How does a small protein hold on to a surface made mostly of loops? This site, on an SMI1/KNR4 family protein from Ottowia, mixes greasy side chains, exposed backbone and scattered positive charges. A binder must cover the nonpolar patches without burying polar groups that have no partner. Structures and binding outcomes here all come from computed predictions, not measurements.

Target sequence: MTSPTLQSLIERLNQAPFILPNEQVIWAPRRATPEAIAQVENALGQPIAGALREFLLLRGGGGLKSLPLSGIDPLHPLARNRGSILGDTLHWRAHGMPGRYIAIQRDAADQAPLCLDAQGGSEPPVIRWASGQAQPVASGFIDFYAASLEPVFRQAGI

The starting binder, 73 residues long: SKEKKKKIKRIENFMKRYREWKKSGGPEDEDVIGSSPEFIKLNFIEKLLYLLSKEDDPDIILLIIKYIIEILQ

Here is the predicted structure of the unmutated complex.
């Protein structure tokens, strides 16, 4: 069984709002560019690699309203507001998060961000930073995203 | 047909969500980088355009077009 592509997950996710009246999908208005990603990498001192990089190039940020992913706006790559990778990561660094982690979801309750471990190789693992500890979530972004979307796909029959 | 009625109901449910969003003042989504009320409206249109690109039933095509026009007003 082959792993899903990120594009196939996005295409399936876009169907969910038509089938499930309680589900919304909201994408960022612009894709990131390689140049915008590089500016954020330089500001963080960490690479943005793996399938998350592909997600930024394909959609830029957002997604399922209950799981919005932090993004990069190529018109304002170094914006520090909520929802930007730079802003979300710097917020958690100011609260003790080690610099190796890149926030990809700030967490609605502002308690336990979802992050990539940027020092974990070319396909960075996904962890949750909670209670001063990195808790493993998935070996890579695609596995994390597919698993997170699976309940929605099952409920929609897609 | 039964499949056609199901598709129509799904499009109607999607439009109900748009109308609820607009009735609530068309709020932005604070968790989505670069979003604005205008881009959230475009998110609704993008999904209808995707559905339109796959549809060949003329009644459903006309319905989707009608709803795209509603959003653009």
């Amino acid at each position: 069984m082959t792993s899903p592509t990120l594009q196939s997950l996005i295409e399936r996710l876009n169907q969910a709002p038509f089938i499930l009246p309680n589900e919304q999908v909201i994408w960022a208005p612009r894709r990131a560019t390689p140049e915008a990603i590089a500016q954020v990498e330089n500001a963080l001192g960490q690479p943005i690699a793996g399938a998350l990089r592909e997600f930024l190039l394909l959609r830029g940020g957002g997604g399922l309203k209950s799981l919005p992913l932090s993004g990069i706006d190529p018109l304002h790559p170094l914006a520090r507001n909520r929802g930007s990778i730079l802003g979300d990561t710097l917020h958690w660094r100011a609260h003790g998060m080690p610099g190796r982690y890149i926030a990809i979801q700030r967490d609605a309750a502002d308690q336990a961000p979802l992050c990539l471990d940027a020092q974990g190789g070319s396909e960075p693992p996904v962890i949750r930073w909670a209670s001063g500890q990195a808790q493993p979530v998935a070996s890579g972004f695609i596995d994390f995203y597919a698993a997170s979307l699976e309940p929605v796909f099952r409920q929609a029959g897609i | 047909s039964k499949e056609k009625k199901k598709k129509i109901k799904r499009i109607e449910n999607f439009m109900k969500r748009y109308r609820e969003w607009k009735k609530s003042g068309g709020p932005e989504d604070e968790d989505v980088i670069g979003s604005s009320p205008e881009f959230i409206k475009l998110n609704f249109i993008e999904k209808l355009l995707y559905l339109l690109s796959k549809e060949d039933d003329p009644d459903i095509i006309l319905l989707i077009i009608k709803y795209i026009i509603e959003i653009l007003q």

The binder meets the target with two helices and the loop between them. Every mutation is in the binder, and each round starts from the best design so far.

Round 1. How does D29N/E46F rate as a change to binding?

Result: Harmful, the prediction says. The binder's Asp29 and Glu46 form salt bridges with the target's Lys65 and Arg59, and neither replacement carries the charge to keep them. Binder Asn43 also trades its backbone hydrogen bond from target Trp27 to Val25. The lost charge pairs are the likeliest cost.

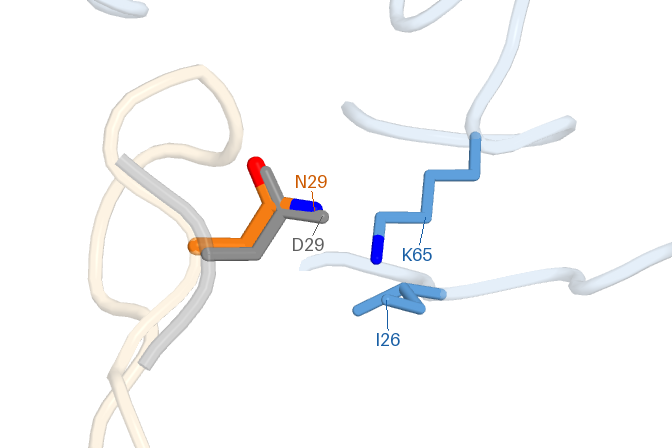
D29N near target Ile26 and Lys65, with the old side chain gray, the new one orange and target residues blue. Dashes in these pictures mark polar contacts in a single prediction; some don't hold up in repeat predictions, and the text doesn't count them.

Round 2. How does R17E/I33A fare against the target?

Result: Far worse in the model, which cannot place the binder reliably. Binder Arg17 donates hydrogen bonds to the backbone of target Pro21 and Glu23, which glutamate cannot do. Alanine also has little of the bulk that Ile33 rests against target Gly71, Gly83 and Ser84. Either loss could matter.

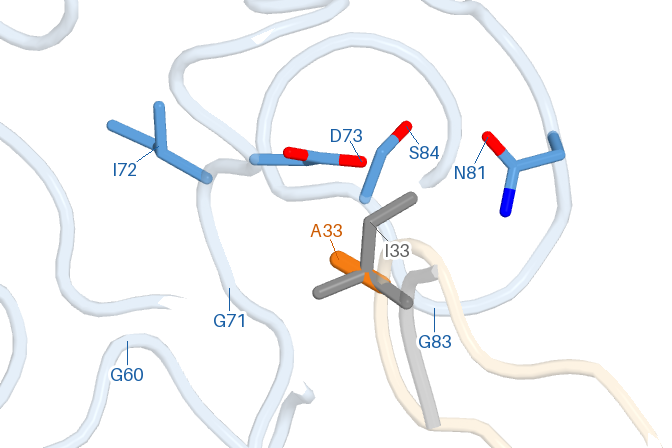
I33A among target Gly71, Ile72, Gly83 and Ser84.

Round 3. Does F14W/E46A/K47E give the target a stronger partner?

Result: No, a weaker one is predicted. Alanine gives up the salt bridge to target Arg59. Glu47 still touches target Phe18 but lacks the lysine's hydrogen bond to the Val25 backbone, while Trp14 keeps target Pro17 and loses Phe18. The blame cannot be divided among them.

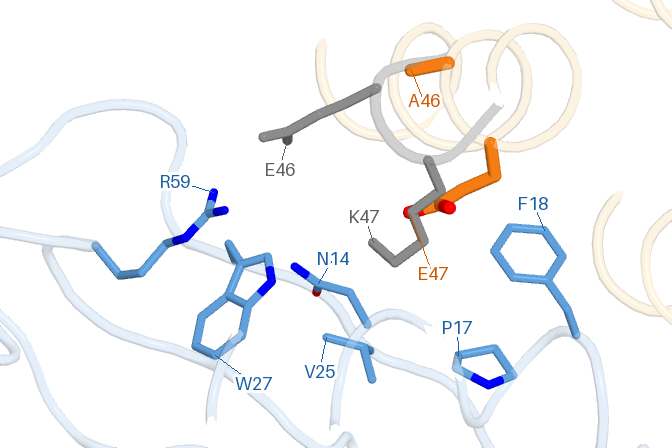
K47E and E46A with target Phe18, Val25 and Arg59.

Round 4. In the model, does I33L/S35N/Y50I tighten or loosen the complex?

Result: It tightens the complex and becomes the best design so far. Leu33 keeps the isoleucine's contacts and extends to target Ile72 and Asp73. Asn35 hydrogen-bonds to the target's Trp27 backbone, where serine only grazed Pro29, and Ile50 just brushes target Asn14. The fuller fit and the new bond may both contribute.

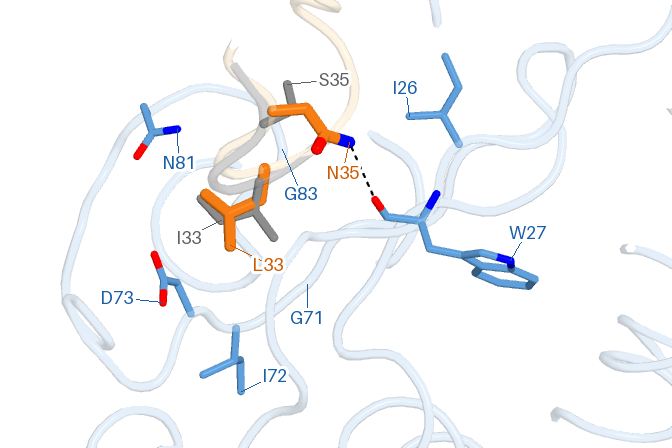
I33L and S35N with target Trp27, Gly71, Ile72 and Asp73.

Round 5. Is L33W/E46K harmful or helpful to the complex?

Result: Very harmful, by prediction, and no dependable arrangement emerges. Tryptophan may be too large for the space Leu33 fills by target Gly71 and Gly83. Lysine replaces the acidic partner of target Arg59 with a like charge.

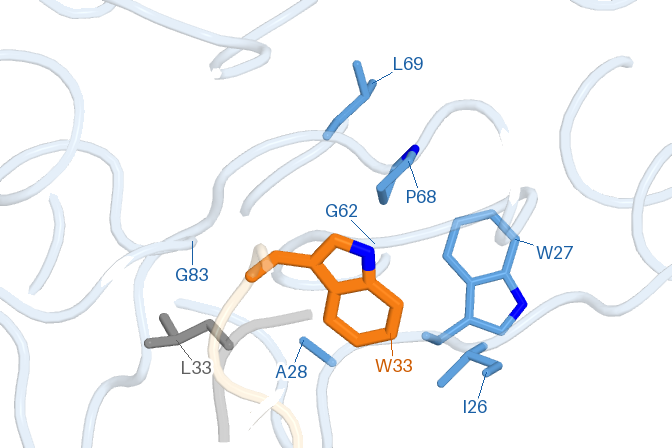
L33W near target Trp27, Ala28, Pro68 and Gly83.

Round 6. How should E30Q/V32I/L33V be rated?

Result: As harmful to predicted binding. The shorter Val33 no longer reaches target Asp73, and binder Asp29 slips off target Ile26. Ile32 adds contact with target Ala28, while Gln30 stays at the fringe. Underfilling the leucine's space is a plausible cause.

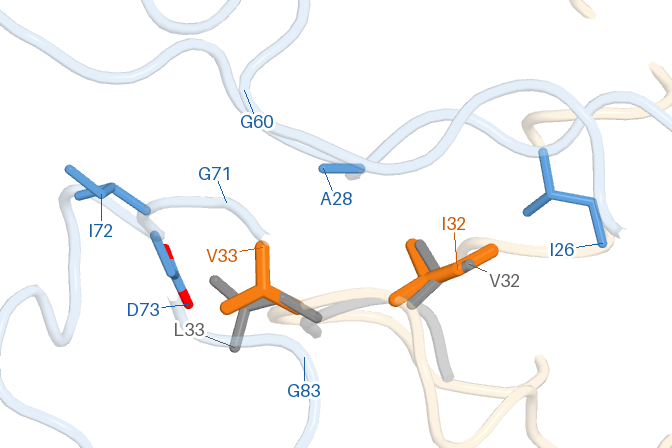
L33V and V32I with target Ile26, Ala28, Gly71 and Asp73.

Round 7. How does Y18F/K47L compare with the best design so far?

Result: It fares better in the model and is carried forward. Leu47 lies against target Asn14 and Phe18, plausibly a better match for that aromatic ring than a charged lysine. The lysine's hydrogen bond to the target's Val25 backbone disappears, but binder Asn43 takes over that role. Binder position 18 has no lasting target contact with either ring, so any effect there is probably indirect.

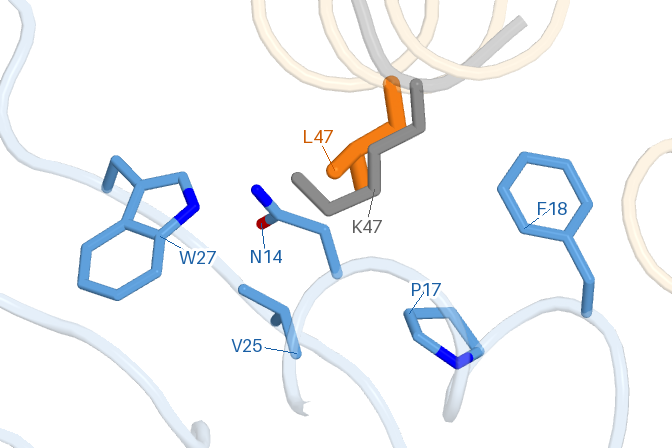
K47L with target Asn14, Pro17, Phe18 and Val25.

Round 8. Would F14M/L33W make a stronger partner for the target?

Result: No, a much weaker one is expected, with its placement uncertain. Methionine removes the ring that binder Phe14 lays on target Pro17 and Phe18. Trp33 again accompanies a large loss, which strengthens the suspicion of crowding without proving it.

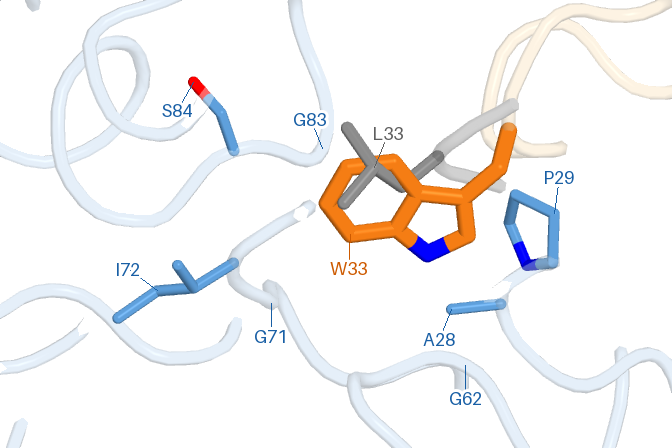
L33W near target Gly71, Ile72, Gly83 and Ser84.

Round 9. Does L33F/F39D/L51A tighten or loosen the modelled complex?

Result: Neither; it is about the same, and the mutations are not kept. Phe33 retains the leucine's contacts and adds target Asn81, so a single ring appears to fit. Asp39 still touches target Pro29, and Ala51 still touches target Phe18. These positions may be tolerant, or gains and losses may cancel.

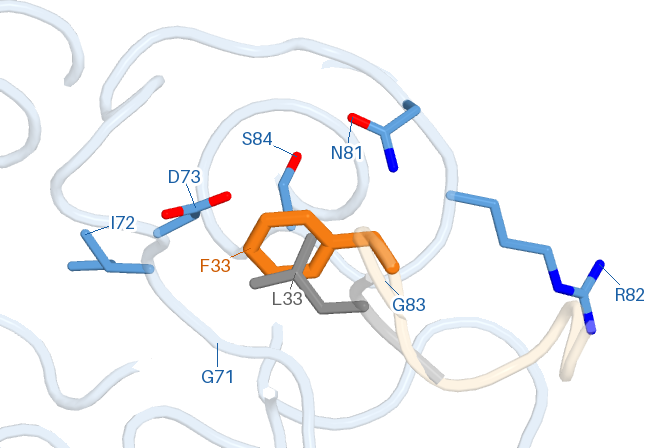
L33F among target Gly71, Asp73, Asn81 and Gly83.

Round 10. Does R17Q/G34I help or harm the complex?

Result: The prediction is roughly neutral, so the best design so far stays. Gln17 preserves the arginine's hydrogen bonds, by now to the backbone of target Pro17, Leu20, Pro21 and Glu23, though it loses contact with Gln24. This suggests that donating hydrogen bonds matters more here than positive charge. Ile34 only skims the target.

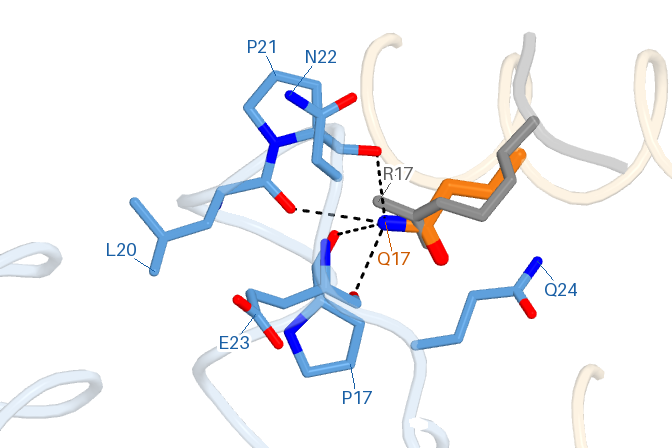
R17Q with target Pro17, Leu20, Pro21 and Glu23.

Round 11. What rating does F14I/R17Y earn?

Result: Strongly harmful in the model, which finds no trustworthy binding position. Isoleucine takes away the flat face covering target Pro17 and Phe18. Tyrosine's rigid ring and lone hydroxyl seem a poor substitute for the arginine's donors at the target's backbone.

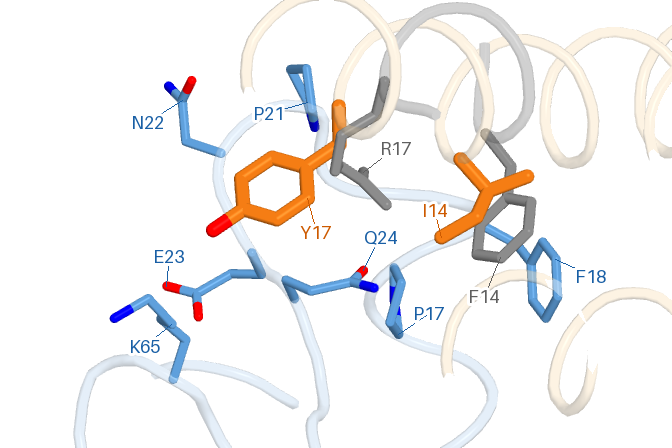
R17Y and F14I near target Pro17, Phe18, Pro21 and Gln24.

Round 12. How does F14W/R17Y fare?

Result: Worse than the best design so far, by prediction. Tyr17 touches target Gln24 but makes none of the arginine's backbone bonds. Trp14 covers target Pro17 and Phe18 and hydrogen-bonds to Gln24. Only position 14 differs from round 11, so the milder loss suggests that an aromatic ring suits it better than isoleucine.

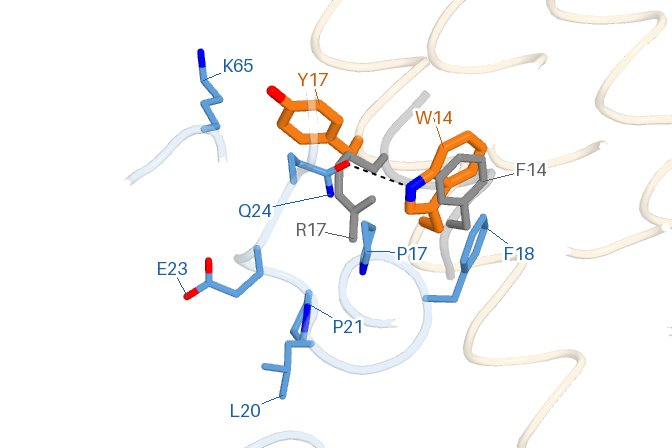
R17Y and F14W with target Pro17, Phe18 and Gln24.

Round 13. Does the target gain a stronger partner from R17E/L48Y?

Result: No, a far weaker one is computed. Glu17 touches target Pro21 but forms none of the backbone bonds, as expected of an acceptor facing carbonyl oxygens. Tyr48 keeps the leucine's contact with target Phe18. Farther away, binder Asp29 and Asp31 lose their salt bridges to target Lys65 and Arg82.

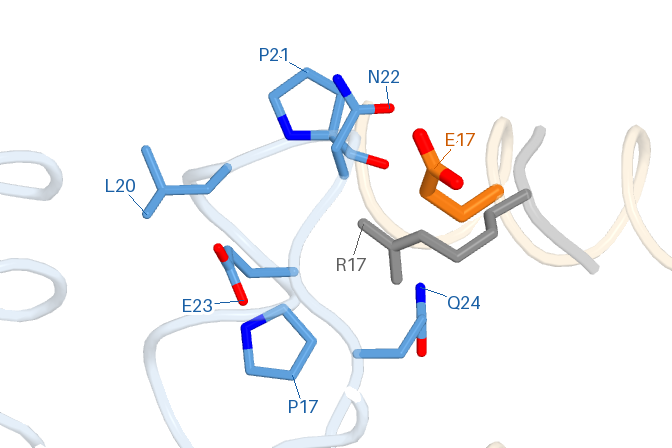
R17E with target Pro17, Leu20, Pro21 and Glu23.

Round 14. Is the modelled complex tighter or looser with D29E/L48E/K54R?

Result: Much looser. Glu29 keeps the aspartate's charge but loses its salt bridge to target Lys65, so length seems to count too. Glu48 hardly reaches target Phe18, a nonpolar neighbor better suited to leucine, and Arg54 only grazes the target. Binder Asp31 also parts from target Arg82.

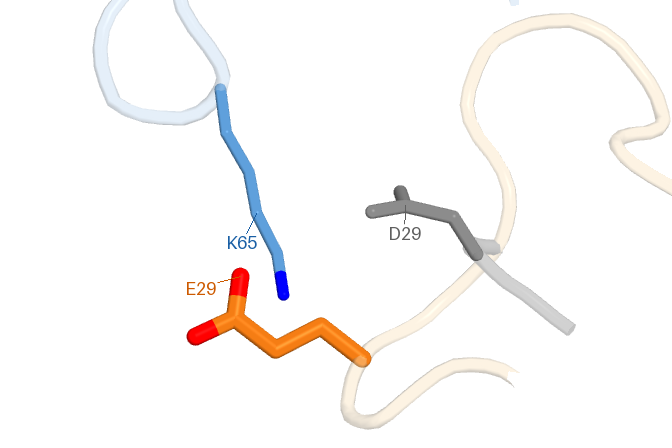
D29E near target Lys65, with the old binder laid onto the new pose.

Round 15. Is I11V/F39Y/K54R helpful or harmful?

Result: Neither, in the prediction, and it is not adopted. Tyr39 stays on target Pro29 and adds a hydrogen bond to Arg30, with no net benefit. Val11 gives up a faint contact with target Phe18. Arg54 is tolerated here, which points toward the other two mutations in round 14.

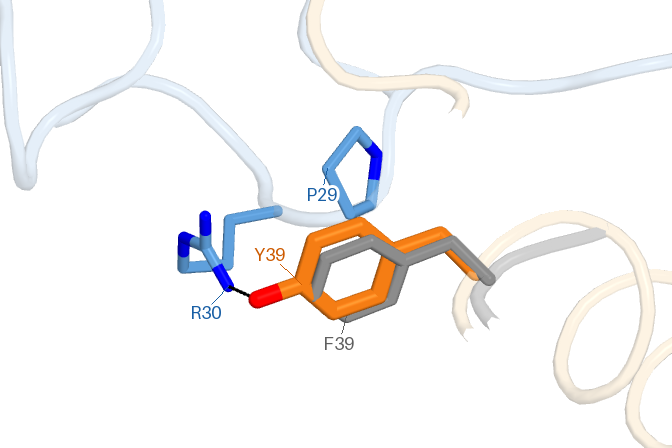
F39Y with target Pro29 and Arg30.

Round 16. How does R10D/E46Y/L47V rate?

Result: Severely harmful to predicted binding, with no reliable placement. Aspartate lacks the long chain that binder Arg10 lays across target Phe18 and Ile19. Tyrosine cannot form the salt bridge to target Arg59, and valine has less reach toward target Phe18 than Leu47. Any of these could contribute.

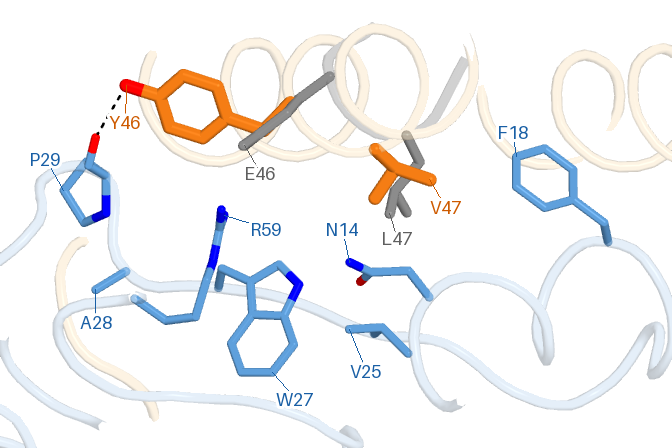
L47V and E46Y near target Asn14, Phe18 and Arg59.

Round 17. How does F14Q/L51E/K54E fare against the target?

Result: Far worse in the model. Gln14 loses target Pro17, while both it and Glu51 still touch target Phe18. Swapping greasy side chains for polar ones around that ring probably costs more than the surviving contacts suggest. Position 54 has no steady target contact before or after.

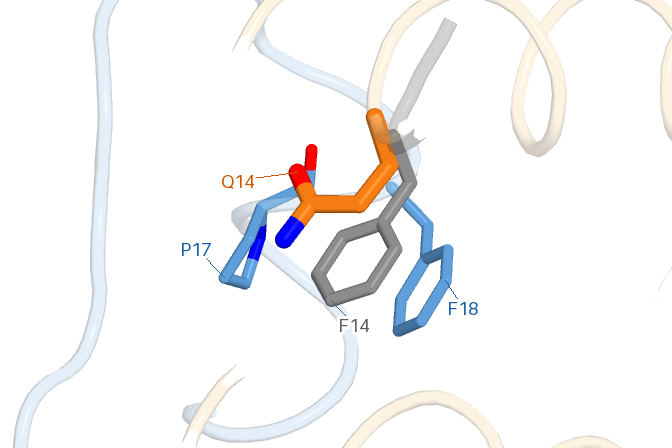
F14Q with target Pro17 and Phe18.

Round 18. Does V32H/N43H/L47I offer the target a stronger partner?

Result: No, a much weaker one is predicted, and the model cannot settle on a complex. Binder Val32 and Asn43 both lie against target Ile26, and Asn43 hydrogen-bonds to the backbone of target Val25 and Trp27. Bulkier histidines may disrupt this arrangement, and Ile47 branches differently from leucine beside target Phe18. No single cause is isolated.

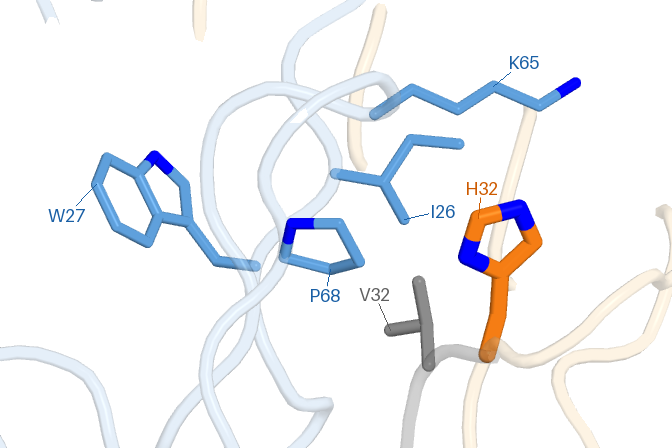
V32H near target Ile26, Trp27, Lys65 and Pro68.

The best design overall comes from round 7 and carries Y18F/I33L/S35N/K47L/Y50I. It is predicted to bind far better than the start, with a confidently modelled interface.

Final sequence: SKEKKKKIKRIENFMKRFREWKKSGGPEDEDVLGNSPEFIKLNFIELLLILLSKEDDPDIILLIIKYIIEILQ

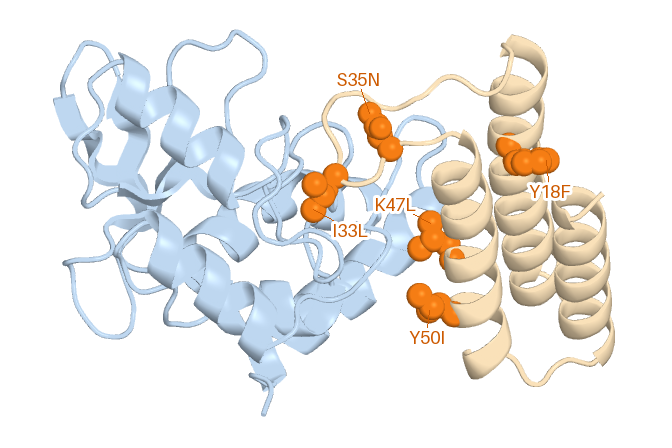
The whole final complex, with the target pale blue, the binder pale orange and side chains that differ from the start as orange spheres.

What does this target want from a binder? Mutations always came in groups, so most single preferences are inferences. The predictions favor nonpolar cover around target Pro17 and Phe18, from an aromatic ring at binder position 14, leucines at 47 and 48, and the long chain of Arg10. Position 51 seems to accept leucine or alanine. Binder position 33 suits leucine or phenylalanine against the target's Gly71 and Gly83 loops, while Val32 covers target Ile26.

For the target's exposed backbone, the predictions favor hydrogen-bonding side chains: arginine or glutamine at binder position 17 and asparagine at 43. They also favor keeping binder Asp29, Asp31 and Glu46 opposite target Lys65, Arg82 and Arg59. Position 39 appears permissive. They argue against acidic side chains around target Phe18, glutamate or tyrosine at binder position 17, much smaller side chains or tryptophan at 33, and mutations that break the salt bridges.